The target was the Tir chaperone protein (CesT) from Variovorax, in a sequence that may represent just one domain. The site of interest ran from a set of strands, across an exposed loop, to the start of a helix, and it mixed greasy patches with charged side chains.

The target sequence: MSEARSPWREQFIDLALELRRQAGKPAASFQDAPDAPIGMKFHLDGVLFQVTHLDGTGTAADRFLLRCHFGPMPADQMDDALEQALSLNLGMARSGSGVLGIDESLDHLVYSCFVSLRGATHENISEALGDLARLAHEWRAAHAVTLH

The starting binder, an antibody Fv with heavy-chain and light-chain variable domains: VH: DVQLQESGPSLVKPSQTLSLTCSVTGDSIIFSYQSWIRKFPGNRLEYMGFVDDDYETGYNPSLKSRISITRDTSKNQYYLDLNSVTTEDTATYYCANRNLKYWGQGTLVTVSA VL: DIVLTQSPATLSVTPGNSVSLSCRASQSVGYNLHWYQQKSHESPRLLIKYAKRLESGIPSRFSGSGSGTDFTLSINSVETEDFGMYFCQQSESDLLTFGGGTKLEIK

Structure prediction before any mutation:
């Protein structure tokens, strides 16, 4: 009587659970509210990833938001870190559709992009996550970022 | 732009539970860390704790047995429960994000018999 | 707990003059020290983050300096709108702490 999930939301949930399981996380509880955002997070090689399916009733229901946390901005090297993030952002434009930005609520450098659920598999998504994790580690090493 | 607003009772009796709601507009809280802070009479600020985007919490040790911070992403809201209050819990309560850039307007809660 | 000690507790100033407010930490916080202003009946407003970085929209008469344990907030040519409370806050530890505040008032 309450609600029905869209096929896209169900596909997102299945994909996110599989990515989370492969990252060694236990099964997650879900909110059962089809008109609200849902999301999951997991780590791959020490890098935090967040995946979000926004409201599944609109024209954007066939995609999800992927966020990869490169790490906290280094307080003592902020200008250098910002310049390198801009250079990396430019380099990523040749091979990706996302952007690096600063999450102002956490002051983290975060890569963010929308990913189509059309044709998404855990294999092709995992490959992209591995590439992002390598970039995140390179950035951390360049600025001696300590994880918490 | 992100906006936070506290709501709840302005008067609570000693030994009861103080319950407040923080409503967030302008962004989803799915991956946000949110904090509660209070200001006592005399202008002392105290960080109470946070809840993260995976429902993990970090509480001020002075409050750890009495405090609960929770969230509901479908309502885009955070909640503060403080048990067993005394008159020393009289304060203005604020919700804020993790790095304390965005603050609610604050709500005065008086604990009185 | 990392204790932040602010001095003076109260600072009286004639508008147009410059002032400096002190914050001392009980242990090193690196650059993880932030400054807030709170006027009567308002929420705290972030002025300076990471010791020295001026927040967007804050007048350039505000500046911050220091690292480690000793920090200063400077206000060049105080204006009447600047009167109120000023707090420092550290984020080196997950248990965030605030200084006791400095009240800036008209002389």
């Amino acid at each position: 009587m309450s609600e029905a999930r869209s096929p896209w939301r169900e596909q997102f949930i299945d994909l996110a659970l599989e990515l989370r399981r492969q990252a060694g996380k236990p099964a997650a509880s879900f909110q059962d509210a089809p008109d609200a955002p849902i999301g999951m997070k997991f780590h791959l090689d020490g890098v935090l990833f967040q995946v979000t399916h926004l409201d599944g009733t609109g024209t954007a229901a066939d995609r999800f938001l992927l966020r990869c946390h490169f790490g906290p901005m280094p307080a003592d090297q902020m200008d250098d870190a910002l310049e390198q993030a801009l250079s990396l952002n430019l380099g990523m434009a040749r091979s990706g559709s996302g952007v690096l930005g600063i999450d102002e609520s956490l002051d983290h450098l975060v890569y963010s992009c929308f990913v189509s659920l059309r044709g998404a598999t855990h294999e092709n998504i995992s490959e992209a996550l591995g590439d992002l994790a390598r970039l995140a580690h390179e950035w951390r090493a360049a600025h001696a970022v300590t994880l918490h | 732009d992100v906006q936070l607003q506290e709501s709840g009772p302005s008067l609570v009796k000693p030994s009861q539970t103080l319950s407040l709601t923080c409503s967030v507009t302008g962004d989803s809280i799915i991956f946000s860390y949110q904090s509660w802070i209070r200001k006592f009479p005399g202008n002392r600020l105290e960080y109470m704790g946070f809840v993260d985007d995976d429902y993990e919490t970090g509480y001020n040790p002075s409050l750890k047995s009495r405090i609960s911070i929770t969230r509901d992403t479908s309502k885009n809201q955070y909640y503060l429960d403080l048990n067993s209050v005394t008159t020393e819990d009289t304060a203005t309560y604020y919700c804020a994000n993790r790095n304390l850039k965005y603050w609610g307007q604050g709500t005065l809660v008086t604990v009185s018999a | 707990d990392i204790v932040l000690t602010q001095s003076p507790a109260t600072l009286s100033v004639t508008p147009g003059n410059s002032v400096s407010l002190s914050c001392r930490a009980s242990q090193s916080v690196g650059y993880n020290l932030h400054w807030y202003q709170q006027k009567s009946h308002e929420s705290p407003r972030l002025l300076i983050k990471y010791a020295k970085r001026l927040e967007s929209g804050i007048p350039s008469r505000f500046s911050g300096s220091g690292s480690g344990t000793d920090f200063t907030l400077s206000i060049n040519s105080v204006e009447t709108e600047d009167f109120g409370m000023y707090f420092c806050q550290q984020s080196e530890s997950d248990l965030l702490t605030f200084g006791g505040g400095t009240k800036l008032e008209i002389k």

Residues are numbered sequentially along each chain, not by an antibody convention. Every structure and outcome here came from computation rather than measurement.

In the starting model, heavy-chain I30 and F31 lay against the target's strand region, near I38, G39 and M40, and heavy-chain D52, D53 and D54 clustered around target K41. The heavy-chain CDR-H3 loop met target E104 and S105, while light-chain Y31, Y50 and R53 covered the target from A75 to D79. Each mutant was compared with its parent, the best design up to that point.

Once heavy-chain N97Y was introduced, the predicted interaction with the target weakened sharply. In the parent, this CDR-H3 asparagine only grazed target E104 and S105. The mutant could not be placed on the target with confidence, so there were no new contacts to read. A bulky ring may have crowded the loop or changed its shape, but so light an original contact did not explain the loss.

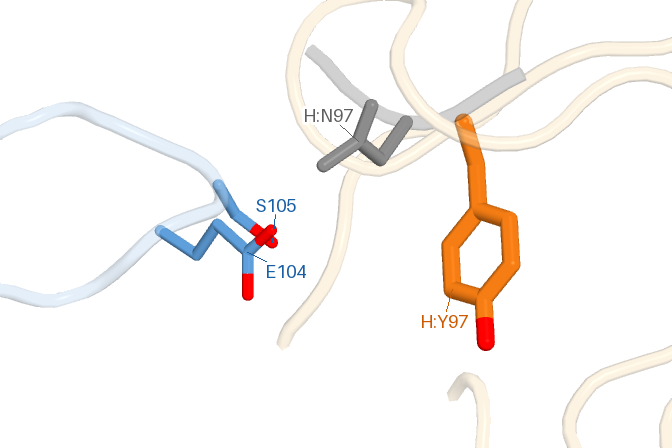
Heavy-chain N97Y is shown near target E104 and S105, with the old side chain gray, the new one orange and the target's residues blue. Each close-up shows one of several predicted models, with close polar atoms joined by dashes; the text counts only contacts that most of the models share.

In silico, heavy-chain R98K together with heavy-chain Y102R raised the expected affinity. Within CDR-H3, R98 had merely brushed target S105, whereas K98 packed against target L106. Y102 had made a hydrogen bond to target E104, and R102 replaced it with a salt bridge, a natural pairing for an exposed carboxylate. Elsewhere, heavy-chain D54 went from packing against target K41 to forming a salt bridge with it. Better charge pairing was a plausible cause, though neither swap was tested alone. This mutant became the parent.

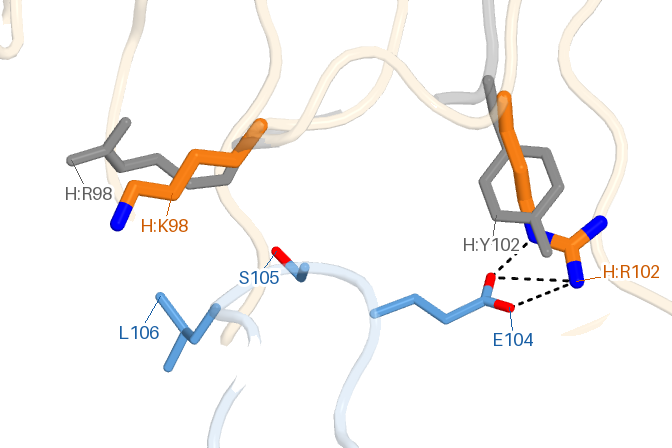
Heavy-chain R98K and Y102R are shown with target E104, S105 and L106.

With heavy-chain I30T and D54S, the binder appeared in the model to hold the target less tightly. I30, in CDR-H1, had packed against target P37 and I38, but the smaller, more polar threonine only skimmed target P37 and T52. In CDR-H2, S54 still lay against target K41 but had no charge for a salt bridge. A hydrophobic contact and an ionic one faded together, so either could have been responsible.

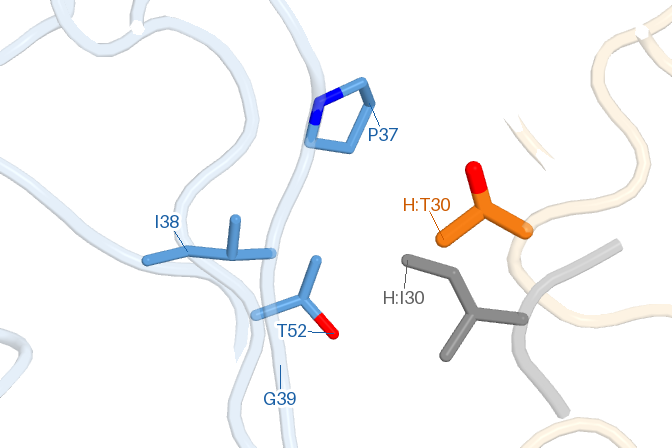
Heavy-chain I30T is shown with target P37, I38, G39 and T52.

When heavy-chain F31V was introduced, the computed interaction weakened. The CDR-H1 phenylalanine had spread over target G39, M40, K41 and Q50, while valine made only glancing contact with target Q50, T52, R67 and D103. The neighboring aspartates also changed partners, with heavy-chain D54 leaving target K41 for target R20. Glycine has no side chain and leaves a strand surface open, so the patch around target G39 probably needed something broad to cover it.

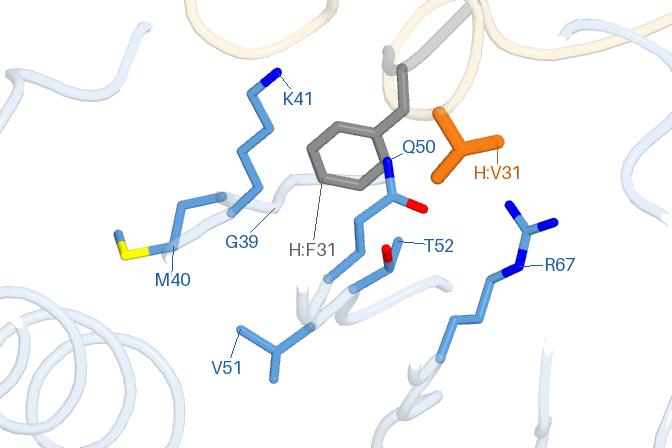
Heavy-chain F31V is shown against target G39, M40, K41, Q50, T52 and R67.

Light-chain R53V was predicted to lower affinity. This CDR-L2 arginine had done two jobs at the target's helix, packing against M78 and pairing its charged tip with D79. Valine did neither and scarcely reached target A75, and light-chain Y31 lost its own packing on that alanine. The swap removed length and charge at once, so it could not show which mattered more.

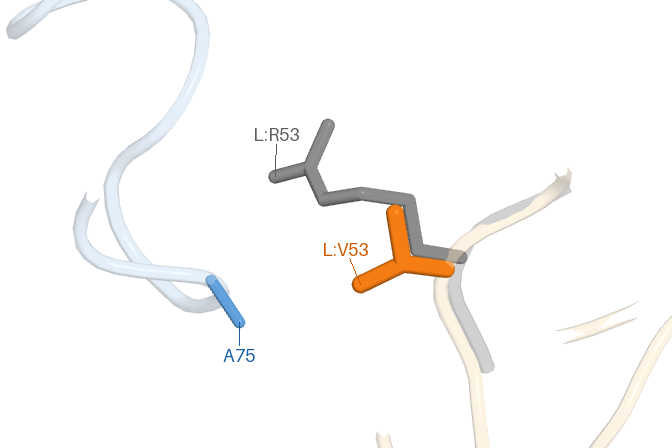
Light-chain R53V is shown near target A75, with the old binder laid onto the new pose.

With heavy-chain D54Q and light-chain Y31H, the modelled binder appeared to bind far less tightly. In the parent, D54 formed a salt bridge with target K41, and Y31, in CDR-L1, rested on target A75 and D76. No reliable binding arrangement emerged for the mutant. Glutamine lacks the negative charge and histidine offers a smaller ring, so the pair may have loosened both ends of the interface.

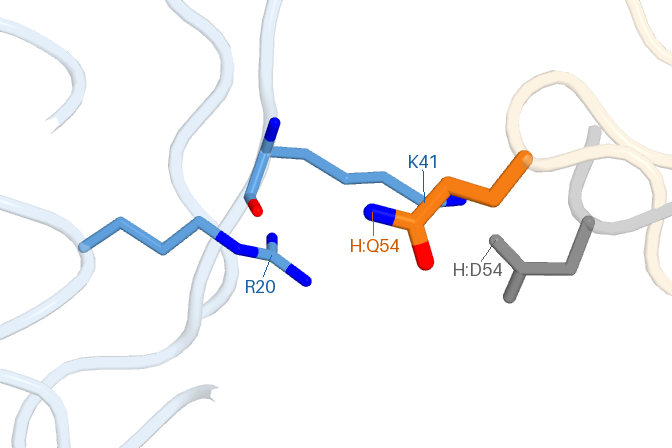
Heavy-chain D54Q is shown with target R20 and K41.

Once heavy-chain F31W was in place, the predicted interaction strengthened. Tryptophan kept the phenylalanine's packing on target G39, M40, K41 and Q50 and added a hydrogen bond to target T52. Its indole offers a wider face and an NH donor, which a phenyl ring lacks. Nearby, heavy-chain I30 gained packing on target T52 and heavy-chain Y33 on target S105. Read alongside the valine mutant, this single swap suggested that the strand surface favored a large, flat side chain. W31 was carried forward in the new parent.

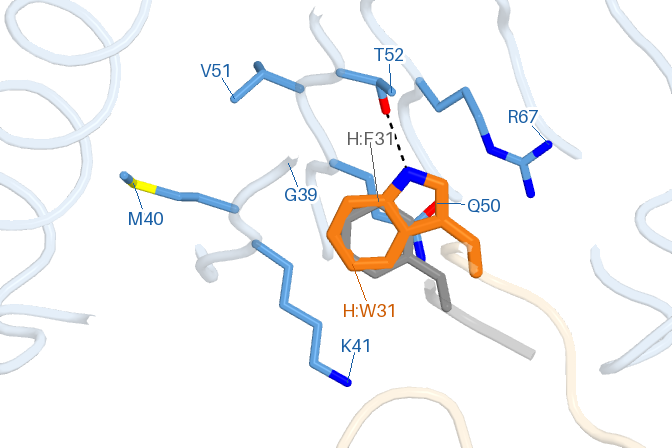
Heavy-chain F31W is shown against target G39, M40, K41, Q50 and T52.

In silico, heavy-chain Y33R with D54N lowered the expected affinity greatly. Y33, in CDR-H1, had packed against target S105 and L106 and made a backbone hydrogen bond to S105, while D54 had paired with target K41. The model found no convincing placement for this mutant. Asparagine keeps roughly the shape of aspartate without its charge, and arginine put a charge where a ring had met a leucine. Either change, or both, could have been costly.

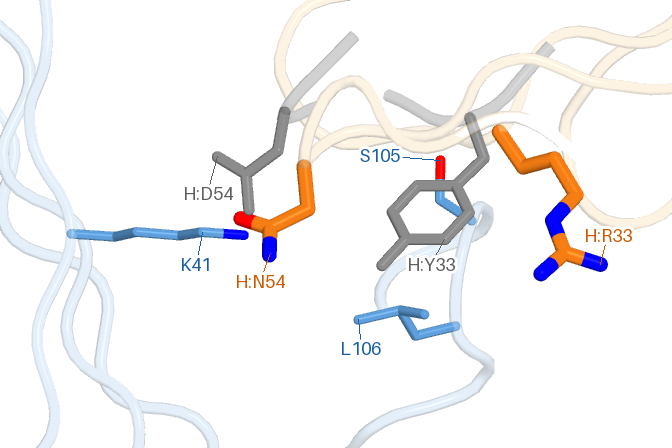
Heavy-chain D54N and Y33R are shown with target K41, S105 and L106, with the mutant laid onto the earlier design's pose.

With heavy-chain D54G and Y55S, both in CDR-H2, predicted binding was looser. D54 had been paired with target K41, and Y55 had only brushed target Q31. Neither new residue kept a steady contact. Heavy-chain D52 picked up a salt bridge to target K41, and heavy-chain D53 a hydrogen bond to target Q50, which may have cushioned the loss. The missing aspartate was a reasonable suspect, although glycine could also have made the loop more flexible.

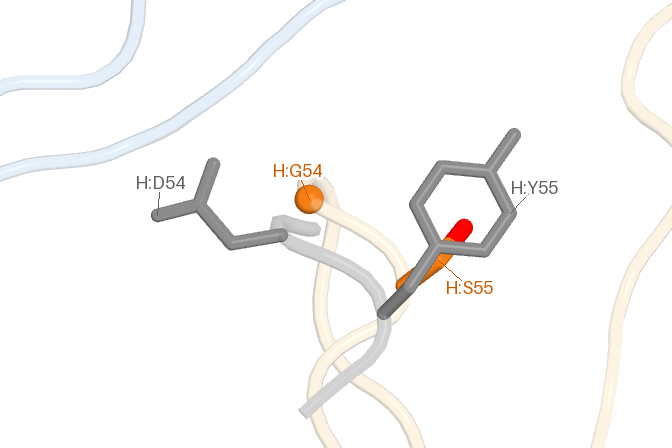
Heavy-chain D54G and Y55S are shown with the old binder laid onto the new pose and no target residue near enough to draw.

After heavy-chain Y33F was introduced, the computed interaction persisted essentially unaltered. Phenylalanine kept the packing on target L106, while the tyrosine's contacts with target S105 dropped away. The two residues differ only by a hydroxyl, so the ring against the leucine seemed to be the useful part. With no gain from the swap, the parent kept Y33.

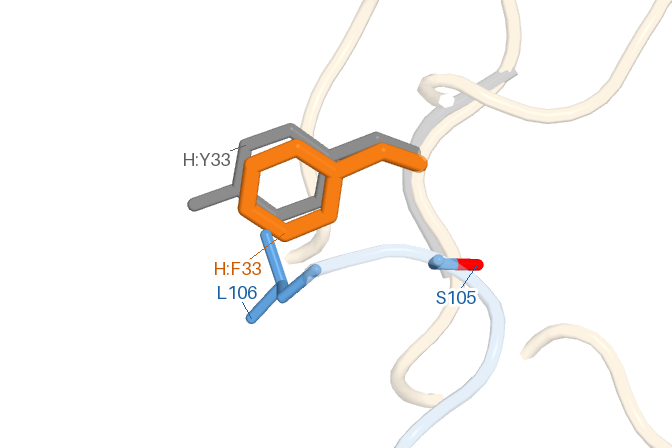
Heavy-chain Y33F is shown with target S105 and L106.

Heavy-chain D53G together with D54A was expected to lower affinity by a wide margin. Each of these CDR-H2 aspartates had formed a salt bridge with target K41, and without them the binder had no dependable modelled position. Neither glycine nor alanine can pair with a lysine's charge. The result was consistent with this acidic stretch anchoring the heavy chain, though it did not rank the two positions.

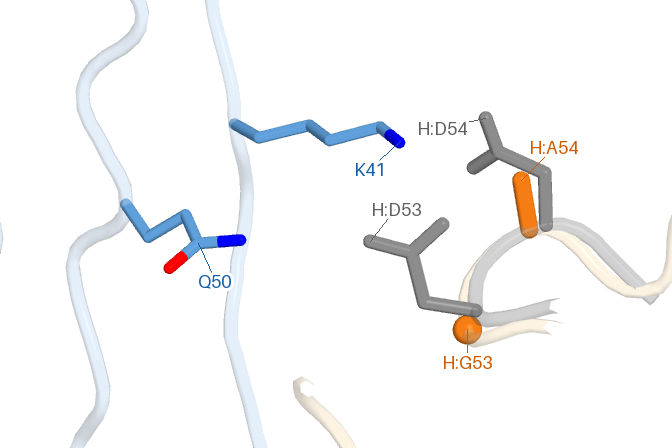
Heavy-chain D54A and D53G are shown with target K41 and Q50, with the mutant laid onto the earlier design's pose.

With heavy-chain D53G and light-chain Y31D, the binder appeared, by prediction, to bind much less tightly. D53 had paired with target K41 and Y31 had packed against target D76, but the mutant's placement was too uncertain to assign contacts. Keeping heavy-chain D54 was not enough in this combination. Besides removing a partner for the lysine, the pair put an acid where the ring had faced an acidic target residue, so repulsion may have contributed.

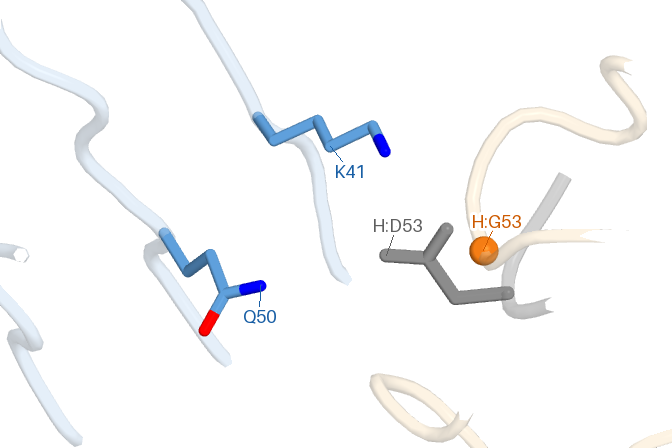
Heavy-chain D53G is shown with target K41 and Q50.

Once heavy-chain R102Y and light-chain R53Y were introduced, the modelled interaction weakened. Heavy-chain position 102 returned to its starting tyrosine, giving up packing and a salt bridge with target E104 for a hydrogen bond. Light-chain Y53 still packed on target M78 and made a hydrogen bond to the backbone of target A75, but the arginine's salt bridge to target D79 was gone. Both swaps removed a positive charge facing an acid, and their effects could not be separated.

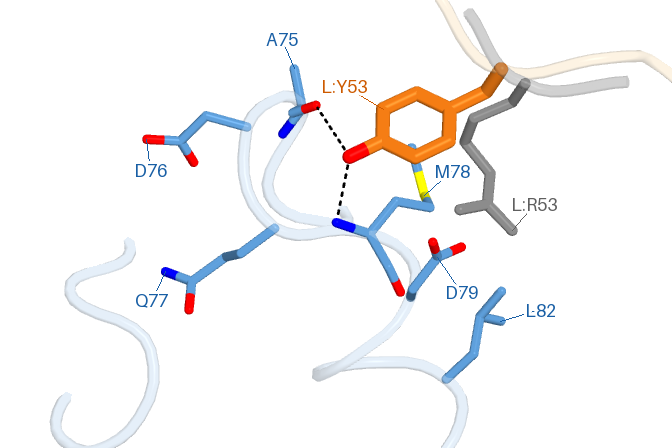
Light-chain R53Y is shown with target A75, D76, M78 and D79.

In silico, light-chain Y50P with light-chain R53Y raised the expected affinity. In CDR-L2, P50 kept the packing on target A75 and M78 but lost the tyrosine's hydrogen bond to target D107. Y53 packed against target M78 and D79 in place of the arginine's packing and salt bridge. Light-chain K49, a framework residue, now formed a salt bridge with target D107, perhaps because the compact proline left it room. Heavy-chain N97 and N99 also gained contacts with target E104.

Both swaps were carried forward into the parent. Since R53Y had now appeared in a weaker mutant and a stronger one, its value could not be judged apart from its companion swap. The salt bridge to target D79 was evidently dispensable in this setting, and the earlier valine may simply have been too short to reach target M78.

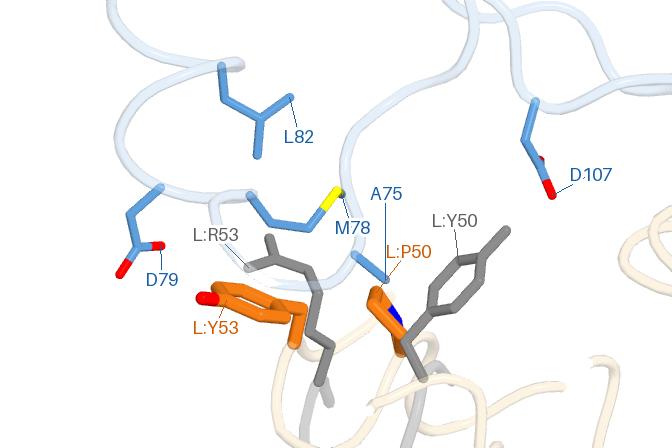
Light-chain Y50P and R53Y are shown with target A75, M78, D79 and D107.

With heavy-chain W31D and Y55S, the binder was predicted to hold the target far less tightly. W31 had covered target G39, M40, K41 and Q50 and made a hydrogen bond to target T52, whereas Y55 had no steady contact. The mutant yielded no trustworthy complex. Putting a small, charged side chain in place of the indole was the likelier cause, in keeping with the other swaps at position 31, though Y55S was never tested alone.

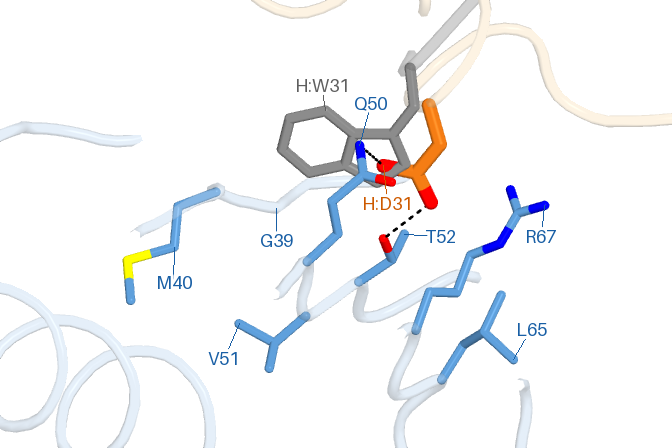
Heavy-chain W31D is shown with target G39, M40, Q50, T52 and R67.

The best design overall carried heavy-chain F31W, R98K and Y102R with light-chain Y50P and R53Y. It was predicted to bind far better than the starting antibody, and its interface was modelled with confidence.

Its sequence: VH: DVQLQESGPSLVKPSQTLSLTCSVTGDSIIWSYQSWIRKFPGNRLEYMGFVDDDYETGYNPSLKSRISITRDTSKNQYYLDLNSVTTEDTATYYCANKNLKRWGQGTLVTVSA VL: DIVLTQSPATLSVTPGNSVSLSCRASQSVGYNLHWYQQKSHESPRLLIKPAKYLESGIPSRFSGSGSGTDFTLSINSVETEDFGMYFCQQSESDLLTFGGGTKLEIK

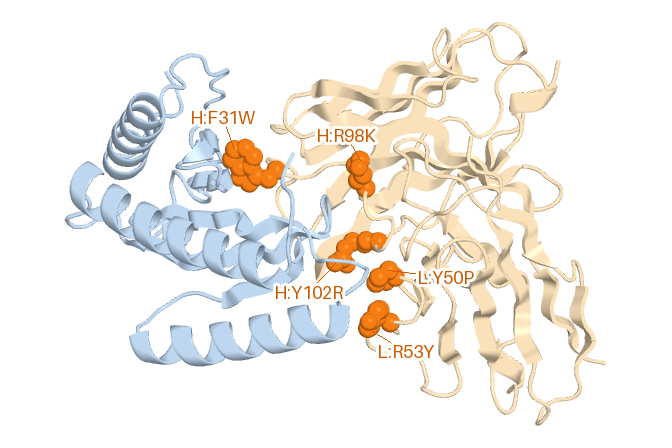
The whole final complex is shown with the target pale blue, the binder pale orange and the side chains that differ from the start as orange spheres.

For this target, the predictions favored above all a large aromatic at heavy-chain 31, with tryptophan the best of those tried, covering target G39, M40, K41 and Q50 and hydrogen bonding to T52. Beside it they favored hydrophobic isoleucine at heavy-chain 30 against target I38, and aspartates at heavy-chain 53 and 54 for target K41, although these were only ever changed in paired swaps. Along the target's loop, they supported tyrosine or phenylalanine at heavy-chain 33 against L106, and arginine at heavy-chain 102 with asparagines at 97 and 99 around E104. In the light chain, they favored tyrosine at 31 and the combination of P50 and Y53 over the target's A75 to D79 stretch, with K49 meeting target D107.

The designs predicted to fare worse marked what to avoid: a small or charged residue at heavy-chain 31, tyrosine's bulk at heavy-chain 97, a short side chain at light-chain 53 and, more tentatively, removing the acids that faced target K41 or placing a charge at heavy-chain 33 or light-chain 31.